A phenylalanine in a loop of the target gives this site its character: a greasy aromatic ring with acidic residues close by. The target is a BLUF domain-containing protein from Alphaproteobacteria, of a family known for sensing blue light through a flavin. The binder is a nanobody, numbered here sequentially along its chain. Structures and binding effects alike are computed, not measured in any experiment, and whether any of these designs really binds is unknown.

Target sequence: MSVYRAIYSSRPFGFDSNTLSSILIHAKHANPKVGITGALICREDVYLQLLEGPEDAVKTAIERIRRDDRHVEFQLHVEHVVPARLFGKWAMLHDPAVTWIWSRSEVADDAVERTTPDEVTGFFLSLRDKMDAPGSEMND

Starting nanobody: DVQLQASGGGSVQAGGSLRLSCVASQNVSDFKTMGWYRQVPGSQRERVALIGKSRTSYAGSVEGRFTISRDNAKNSIYLQMNNLKPEDSAVYYCRARYRRAYWGQGTQVTVSS

The ring is the target's Phe13. In the modelled starting complex, binder residues Leu50, Arg55 and Ser57 of CDR2 lie against it, and Arg55 also pairs with the target's Asp69. In CDR3, Arg95 and Arg97 face the target's acids Glu73 and Asp110, with Glu113 also in reach of Arg97. Framework residue Glu46 forms a salt bridge with the target's Arg104. This design is the first reference.

## Trial 1: the edge of CDR2

Problem: The substitution is serine 57 to glutamate, in CDR2. Does a longer, negatively charged side chain suit this spot?

Solution: It is predicted to impair binding, and the reference stays. Ser57 rests against the target's Phe13. The model cannot place the variant reliably, so Glu57's own contacts are unknown. A likely reason is that Phe13 offers a negative charge no partner.

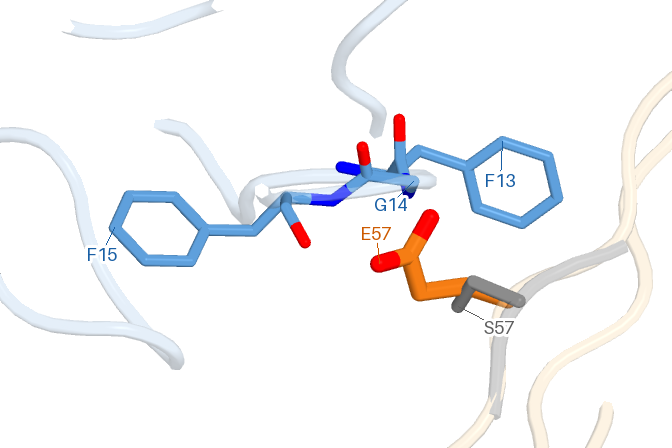
Serine 57 to glutamate, laid onto the earlier design's pose near the target's Phe13, Gly14 and Phe15, with the old side chain gray, the new one orange and the target's residues blue. Dashes in these pictures mark polar contacts in a single prediction; only those that persist from model to model count as bonds in the text.

## Trial 2: three changes in CDR2

Problem: Isoleucine 51 to arginine, serine 54 to proline and serine 57 to glutamate are made together. Can a positive charge and a stiffer loop accommodate Glu57?

Solution: The modelled interaction gets weaker, so the reference is kept. Before the change, Ile51 only grazes Phe13, Ser54 has no lasting contact with the target, and Ser57 lies on Phe13. The new contacts cannot be read with confidence. Glu57 may again be a burden beside the ring, but the three effects cannot be separated.

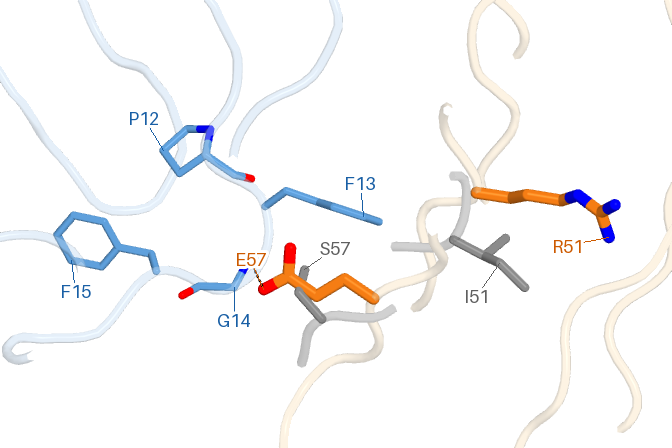
Serine 57 to glutamate and isoleucine 51 to arginine, with the target's Pro12, Phe13, Gly14 and Phe15.

## Trial 3: an aromatic in, an arginine out

Problem: Glycine 52 to tyrosine and arginine 55 to glycine alter CDR2, while alanine 101 to serine alters CDR3. Can a new ring at 52 make up for the lost side chain at 55?

Solution: Computed binding goes down by a large margin, and the reference is unchanged. Arg55 had covered Phe13 and formed a salt bridge with the target's Asp69, Gly52 had touched Phe13 only lightly, and the backbone of Ala101 had hydrogen-bonded to Asp110. No dependable view of the new contacts exists. Glycine has no side chain to replace what Arg55 did, which probably contributes, though the trial does not isolate it.

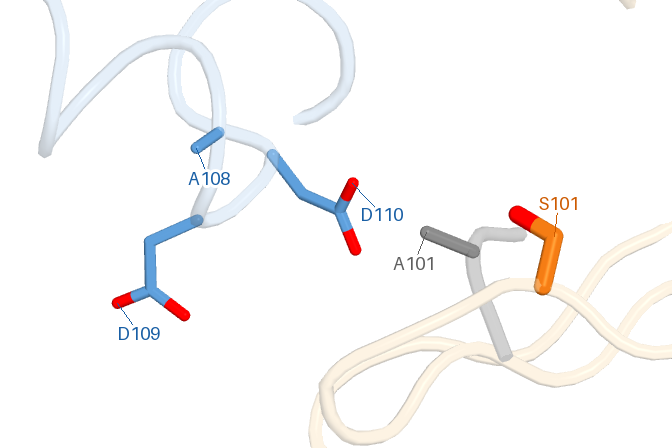
Alanine 101 to serine, with the target's Ala108, Asp109 and Asp110.

## Trial 4: another arginine in CDR3

Problem: The substitution is alanine 101 to arginine. The target is acidic here, but CDR3 already carries several arginines. Is one more useful?

Solution: It is predicted to destabilize the complex, so the reference carries on. Ala101 contributes a backbone hydrogen bond to the target's Asp110; what Arg101 does instead is left unresolved. One plausible reason is repulsion from the arginines already crowded nearby.

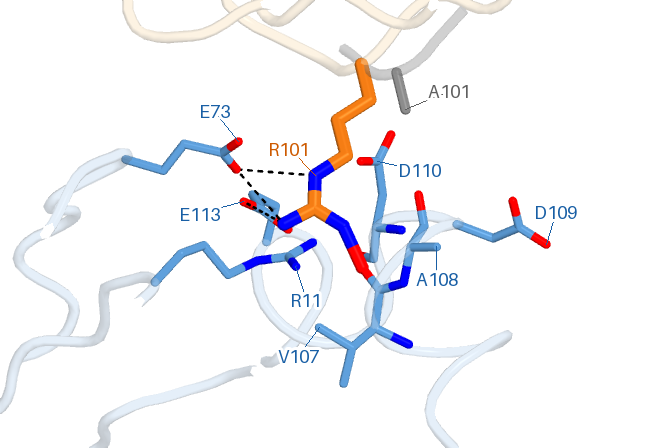
Alanine 101 to arginine, with the target's Arg11, Glu73, Val107, Ala108, Asp109, Asp110 and Glu113.

## Trial 5: a charge reversed

Problem: Leucine 50 to isoleucine in CDR2 joins arginine 95 to lysine and arginine 100 to glutamate in CDR3. Two swaps are conservative and one flips a charge. How does the set fare?

Solution: Computed binding goes down, and the reference holds. Leu50 sits on Phe13; Arg95 forms salt bridges with the target's Glu73 and Asp110 and hydrogen-bonds to the backbone of Ala108; Arg100 makes slight contact with Asp110. The variant's interface is too uncertain to describe. Glu100 would bring negative charge near an acid, a likely handicap, but blame cannot be assigned to one substitution.

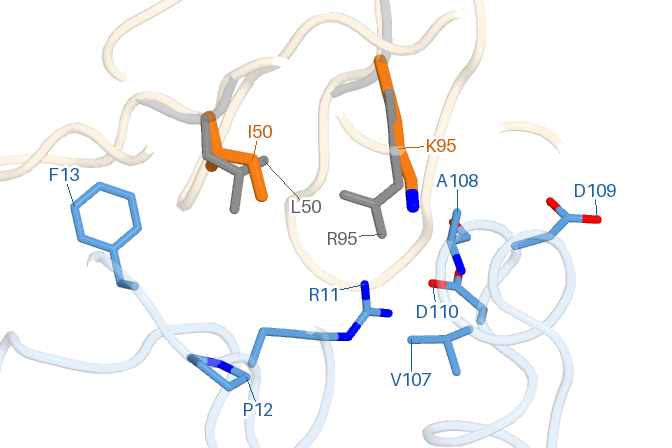
Arginine 95 to lysine and leucine 50 to isoleucine, laid onto the earlier design's pose, with the target's Arg11, Pro12, Phe13, Val107, Ala108, Asp109 and Asp110.

## Trial 6: a neutral side chain at 57

Problem: Serine 57 to asparagine stays polar and uncharged, but adds bulk. Is that gentler change acceptable?

Solution: It is predicted to impair binding, leaving the reference in place. Ser57 touches Phe13, while Asn57 cannot be placed with assurance. The available contacts do not explain the loss.

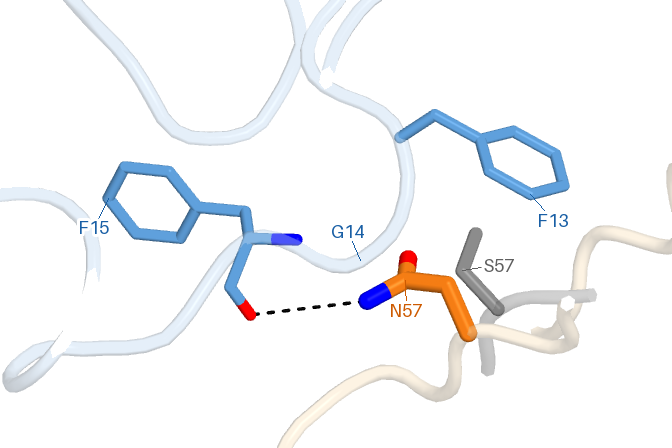
Serine 57 to asparagine, with the target's Phe13, Gly14 and Phe15.

## Trial 7: charge and aromatics rearranged

Problem: Glycine 52 to histidine in CDR2 comes with arginine 97 to tryptophan and alanine 101 to arginine in CDR3. What happens when one arginine leaves as another arrives?

Solution: The modelled interaction gets stronger, and this variant becomes the reference. His52 now lies against the target's Phe13, Asp69 and Val72 and hydrogen-bonds to Asp69. Trp97 gives up Arg97's salt bridges with Glu73, Asp110 and Glu113 but covers Glu73 and Gln75. Arg101 forms a salt bridge with Asp110. The whole pose shifts: Lys53 gains a salt bridge with Asp69, while framework hydrogen bonds to Ser103 and Ser105 disappear. Moving positive charge from 97 to 101 may relieve crowding, but the gain belongs to the set.

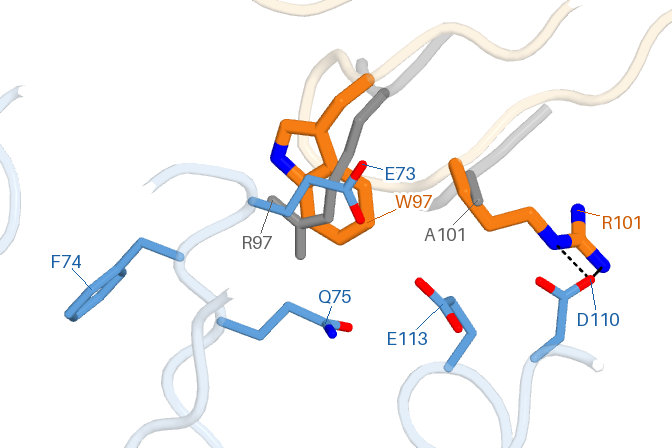
Arginine 97 to tryptophan and alanine 101 to arginine, with the old binder laid onto the new pose and the target's Glu73, Phe74, Gln75, Asp110 and Glu113.

## Trial 8: a ring facing a ring

Problem: Arginine 55 to phenylalanine, in CDR2, trades charge for an aromatic side chain. Is that a good exchange?

Solution: It is predicted to improve binding, and Phe55 enters the reference. Arg55 had touched Phe13 and hydrogen-bonded to the backbone of the target's Asp69. Phe55 loses that hydrogen bond but lies against both residues. Aromatic contact with Phe13 probably compensates.

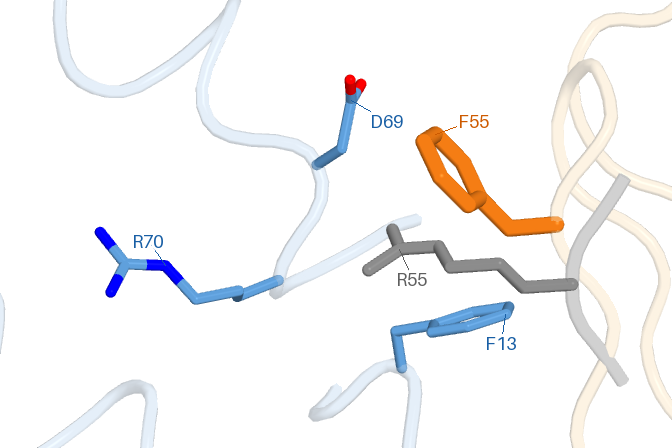
Arginine 55 to phenylalanine, with the target's Phe13, Asp69 and Arg70.

## Trial 9: CDR3 without its charges

Problem: Arginine 95 to asparagine, tryptophan 97 to asparagine and arginine 101 to tyrosine are combined. Can neutral side chains hold this acidic patch?

Solution: Computed binding falls heavily, so the reference remains. Arg95 had bridged to the target's Glu73, Asp110 and Glu113, Arg101 had paired with Asp110, and Trp97 had covered Glu73 and Gln75. The replacements have no settled contacts in the model. Losing two positive charges opposite several acids is a likely cause, though Trp97 is lost as well.

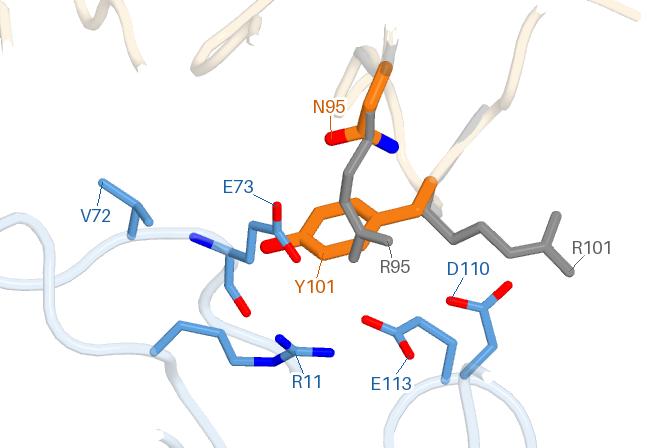
Arginine 101 to tyrosine and arginine 95 to asparagine, laid onto the earlier design's pose, with the target's Arg11, Val72, Glu73, Asp110 and Glu113.

## Trial 10: arginine returns to 97

Problem: Threonine 33 to arginine in CDR1, leucine 50 to phenylalanine in CDR2 and tryptophan 97 to arginine in CDR3 are made at once. Do more charge and a larger ring help?

Solution: The complex is predicted to be strongly destabilized, and the reference does not move. Thr33 had rested on the target's Val72, Leu50 on Phe13, and Trp97 on Glu73 and Gln75. Where the new side chains settle is unclear. Arg97 would rejoin Arg95 and Arg101, so crowded positive charge is one possible reason among three changes.

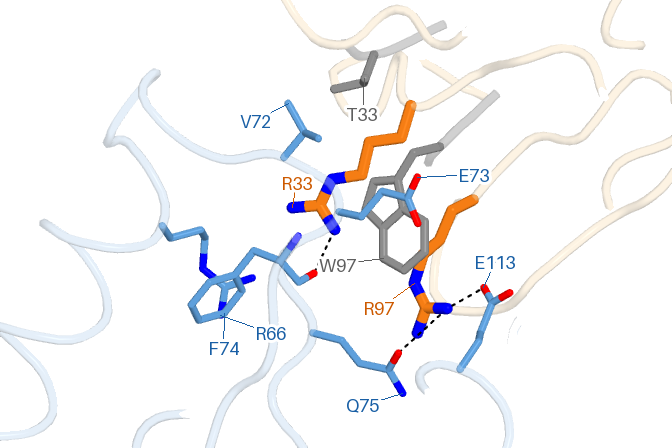
Tryptophan 97 to arginine and threonine 33 to arginine, with the target's Arg66, Val72, Glu73, Phe74, Gln75 and Glu113.

## Trial 11: three rings removed

Problem: Histidine 52 to isoleucine and phenylalanine 55 to glutamine change CDR2, and tryptophan 97 to asparagine changes CDR3. How much depends on these aromatics?

Solution: The modelled interaction becomes much weaker; the reference is retained. His52 had touched Phe13, Asp69 and Val72 and hydrogen-bonded to Asp69, Phe55 had covered Phe13 and Asp69, and Trp97 had lain on Glu73 and Gln75. The variant's contacts remain undetermined. Losing three aromatic side chains together may be too costly, but their shares are unknown.

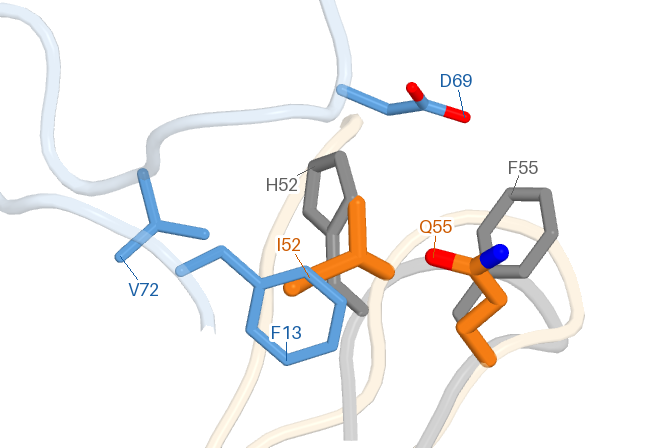
Histidine 52 to isoleucine and phenylalanine 55 to glutamine, with the target's Phe13, Asp69 and Val72.

## Trial 12: arginine 55 revisited

Problem: Threonine 33 to serine in CDR1 accompanies phenylalanine 55 to arginine and serine 57 to asparagine in CDR2. Two of these side chains have been seen before. Does the new setting matter?

Solution: The trio is predicted to stabilize the complex and becomes the reference. Ser33 keeps Thr33's contact with the target's Val72, and Asn57 keeps Ser57's contact with Phe13. Arg55 still touches Phe13 and regains the hydrogen bond to Asp69's backbone, while Leu50 now reaches Val72 too. That polar bond may help, but no single substitution can claim the gain.

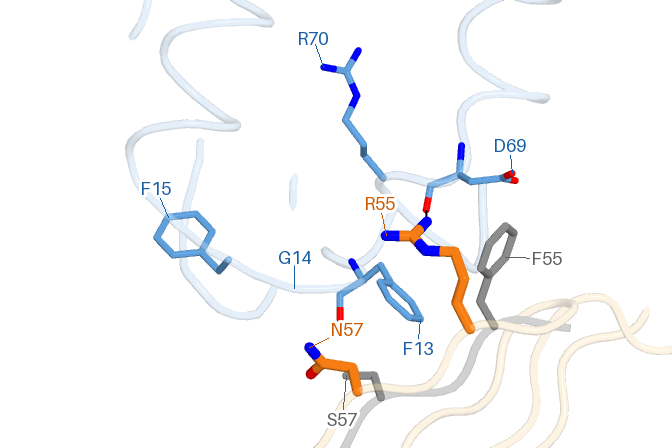
Phenylalanine 55 to arginine and serine 57 to asparagine, with the target's Phe13, Gly14, Phe15, Asp69 and Arg70.

## Trial 13: a greasier surface

Problem: Serine 33 to valine in CDR1 is paired with histidine 52 to leucine and threonine 56 to leucine in CDR2. Would more hydrophobic side chains serve a site built around Phe13?

Solution: Computed binding drops sharply, and the reference stands. Ser33 had touched Val72, Thr56 had brushed Phe13, and His52 had joined Phe13, Val72 and Asp69, with a hydrogen bond to the last. No reliable new interface emerges. Leucine cannot replace that hydrogen bond, a probable part of the loss.

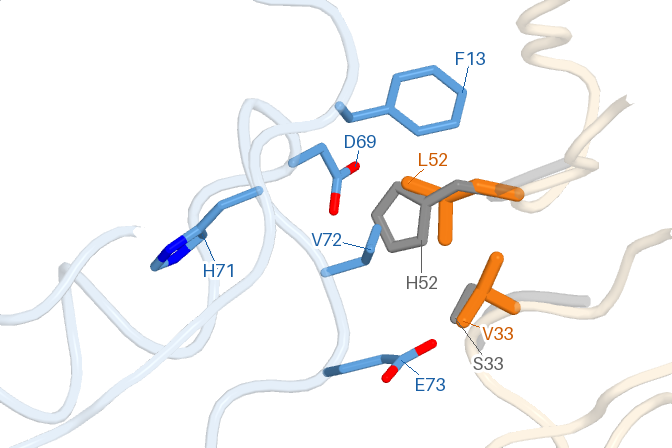
Histidine 52 to leucine and serine 33 to valine, with the target's Phe13, Asp69, His71, Val72 and Glu73.

## Trial 14: a charge in CDR2

Problem: Serine 54 to aspartate adds a negative charge to CDR2. Does the target notice?

Solution: Predicted binding is essentially unchanged, so the reference keeps Ser54. Neither side chain maintains contact with the target, which probably explains the indifference.

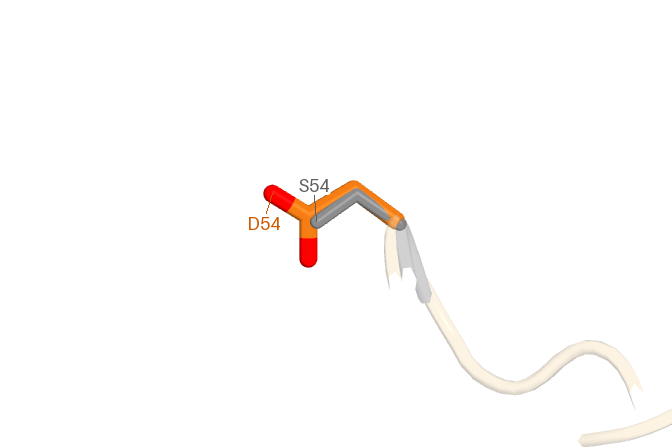
Serine 54 to aspartate, where no target residue is close enough to be drawn.

## Trial 15: arginine 101 tested alone

Problem: Arginine 101 to asparagine, in CDR3, removes the charge but keeps a polar side chain. Is polarity enough?

Solution: It is predicted to impair binding severely, and Arg101 stays in the reference. Arg101 touches the target's Asp110 and Glu113 and forms a salt bridge with Asp110. Asn101 still touches both and hydrogen-bonds to both, but has no charge to pair. Elsewhere, Ser33 and Trp97 gain hydrogen bonds to Glu73 and Glu113, while His52 loses its contact with Asp69. The missing salt bridge is the likeliest reason.

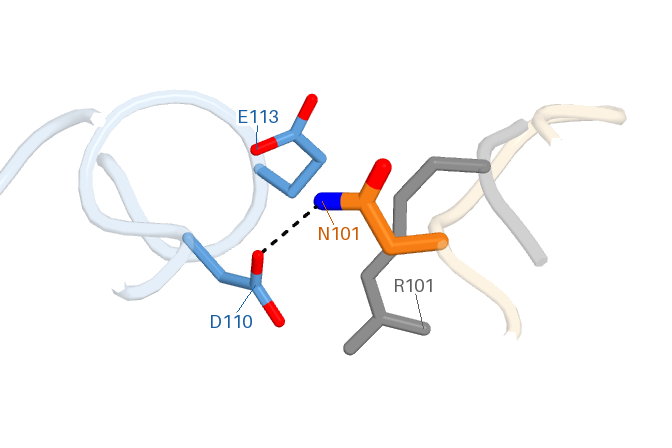
Arginine 101 to asparagine, with the target's Asp110 and Glu113.

## Trial 16: hydrophobic replacements in two loops

Problem: Histidine 52 to isoleucine and asparagine 57 to phenylalanine in CDR2 join arginine 101 to leucine in CDR3. Can greasy contact replace polar pairing?

Solution: The modelled interaction weakens greatly, and the reference is not replaced. His52 had hydrogen-bonded to Asp69, Asn57 had touched Phe13, and Arg101 had paired with Asp110. The new arrangement cannot be trusted in detail. Leucine cannot form Arg101's salt bridge, a likely contributor, though the other two changes may matter as well.

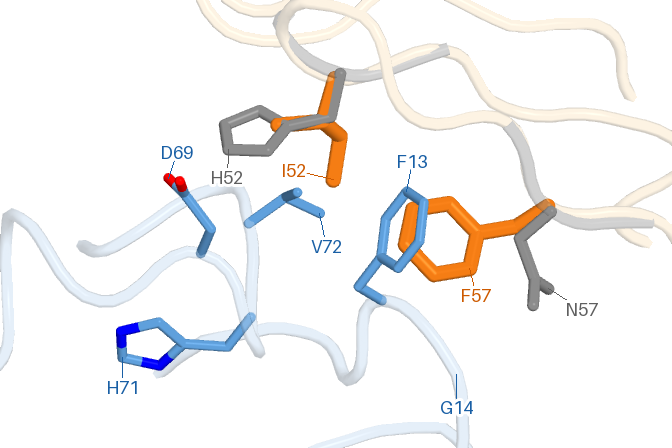
Histidine 52 to isoleucine and asparagine 57 to phenylalanine, laid onto the earlier design's pose, with the target's Phe13, Gly14, Asp69, His71 and Val72.

## What this target wants

The overall best is the design that emerges from Trial 12, predicted to bind far better than the starting nanobody.

Best design: DVQLQASGGGSVQAGGSLRLSCVASQNVSDFKSMGWYRQVPGSQRERVALIHKSRTNYAGSVEGRFTISRDNAKNSIYLQMNNLKPEDSAVYYCRAWYRRRYWGQGTQVTVSS

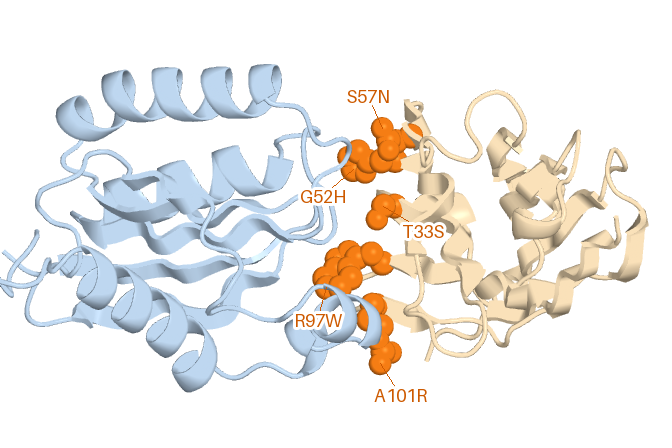
The whole final complex, with the target pale blue, the binder pale orange and the side chains that differ from the start as orange spheres.

The predictions favor a CDR2 that covers the target's Phe13 while also meeting Asp69. Leu50 supplies hydrophobic contact, and His52 combines contact with a hydrogen bond; every trial that replaces His52 with an aliphatic residue does much worse, always alongside other changes. Position 55 accepts either phenylalanine or arginine, depending on its surroundings, but glycine there appears in a losing set. At 57, glutamate is best avoided, while asparagine loses alone in the starting design yet belongs to a later winning set.

In CDR3, the predictions favor positive charge facing the target's acids, but carefully spaced. Arg101 has the clearest support, since asparagine alone costs a great deal once the other changes are in place; the same arginine is unfavorable alone in the starting design. Arg95 appears valuable for its salt bridges, and Trp97 seems a better neighbor for these arginines than another arginine, though neither is isolated. Position 54 makes no lasting contact, and aspartate there changes little. The broad advice is to pair the acids, cover the phenylalanine, and avoid exchanging polar partners for purely greasy side chains.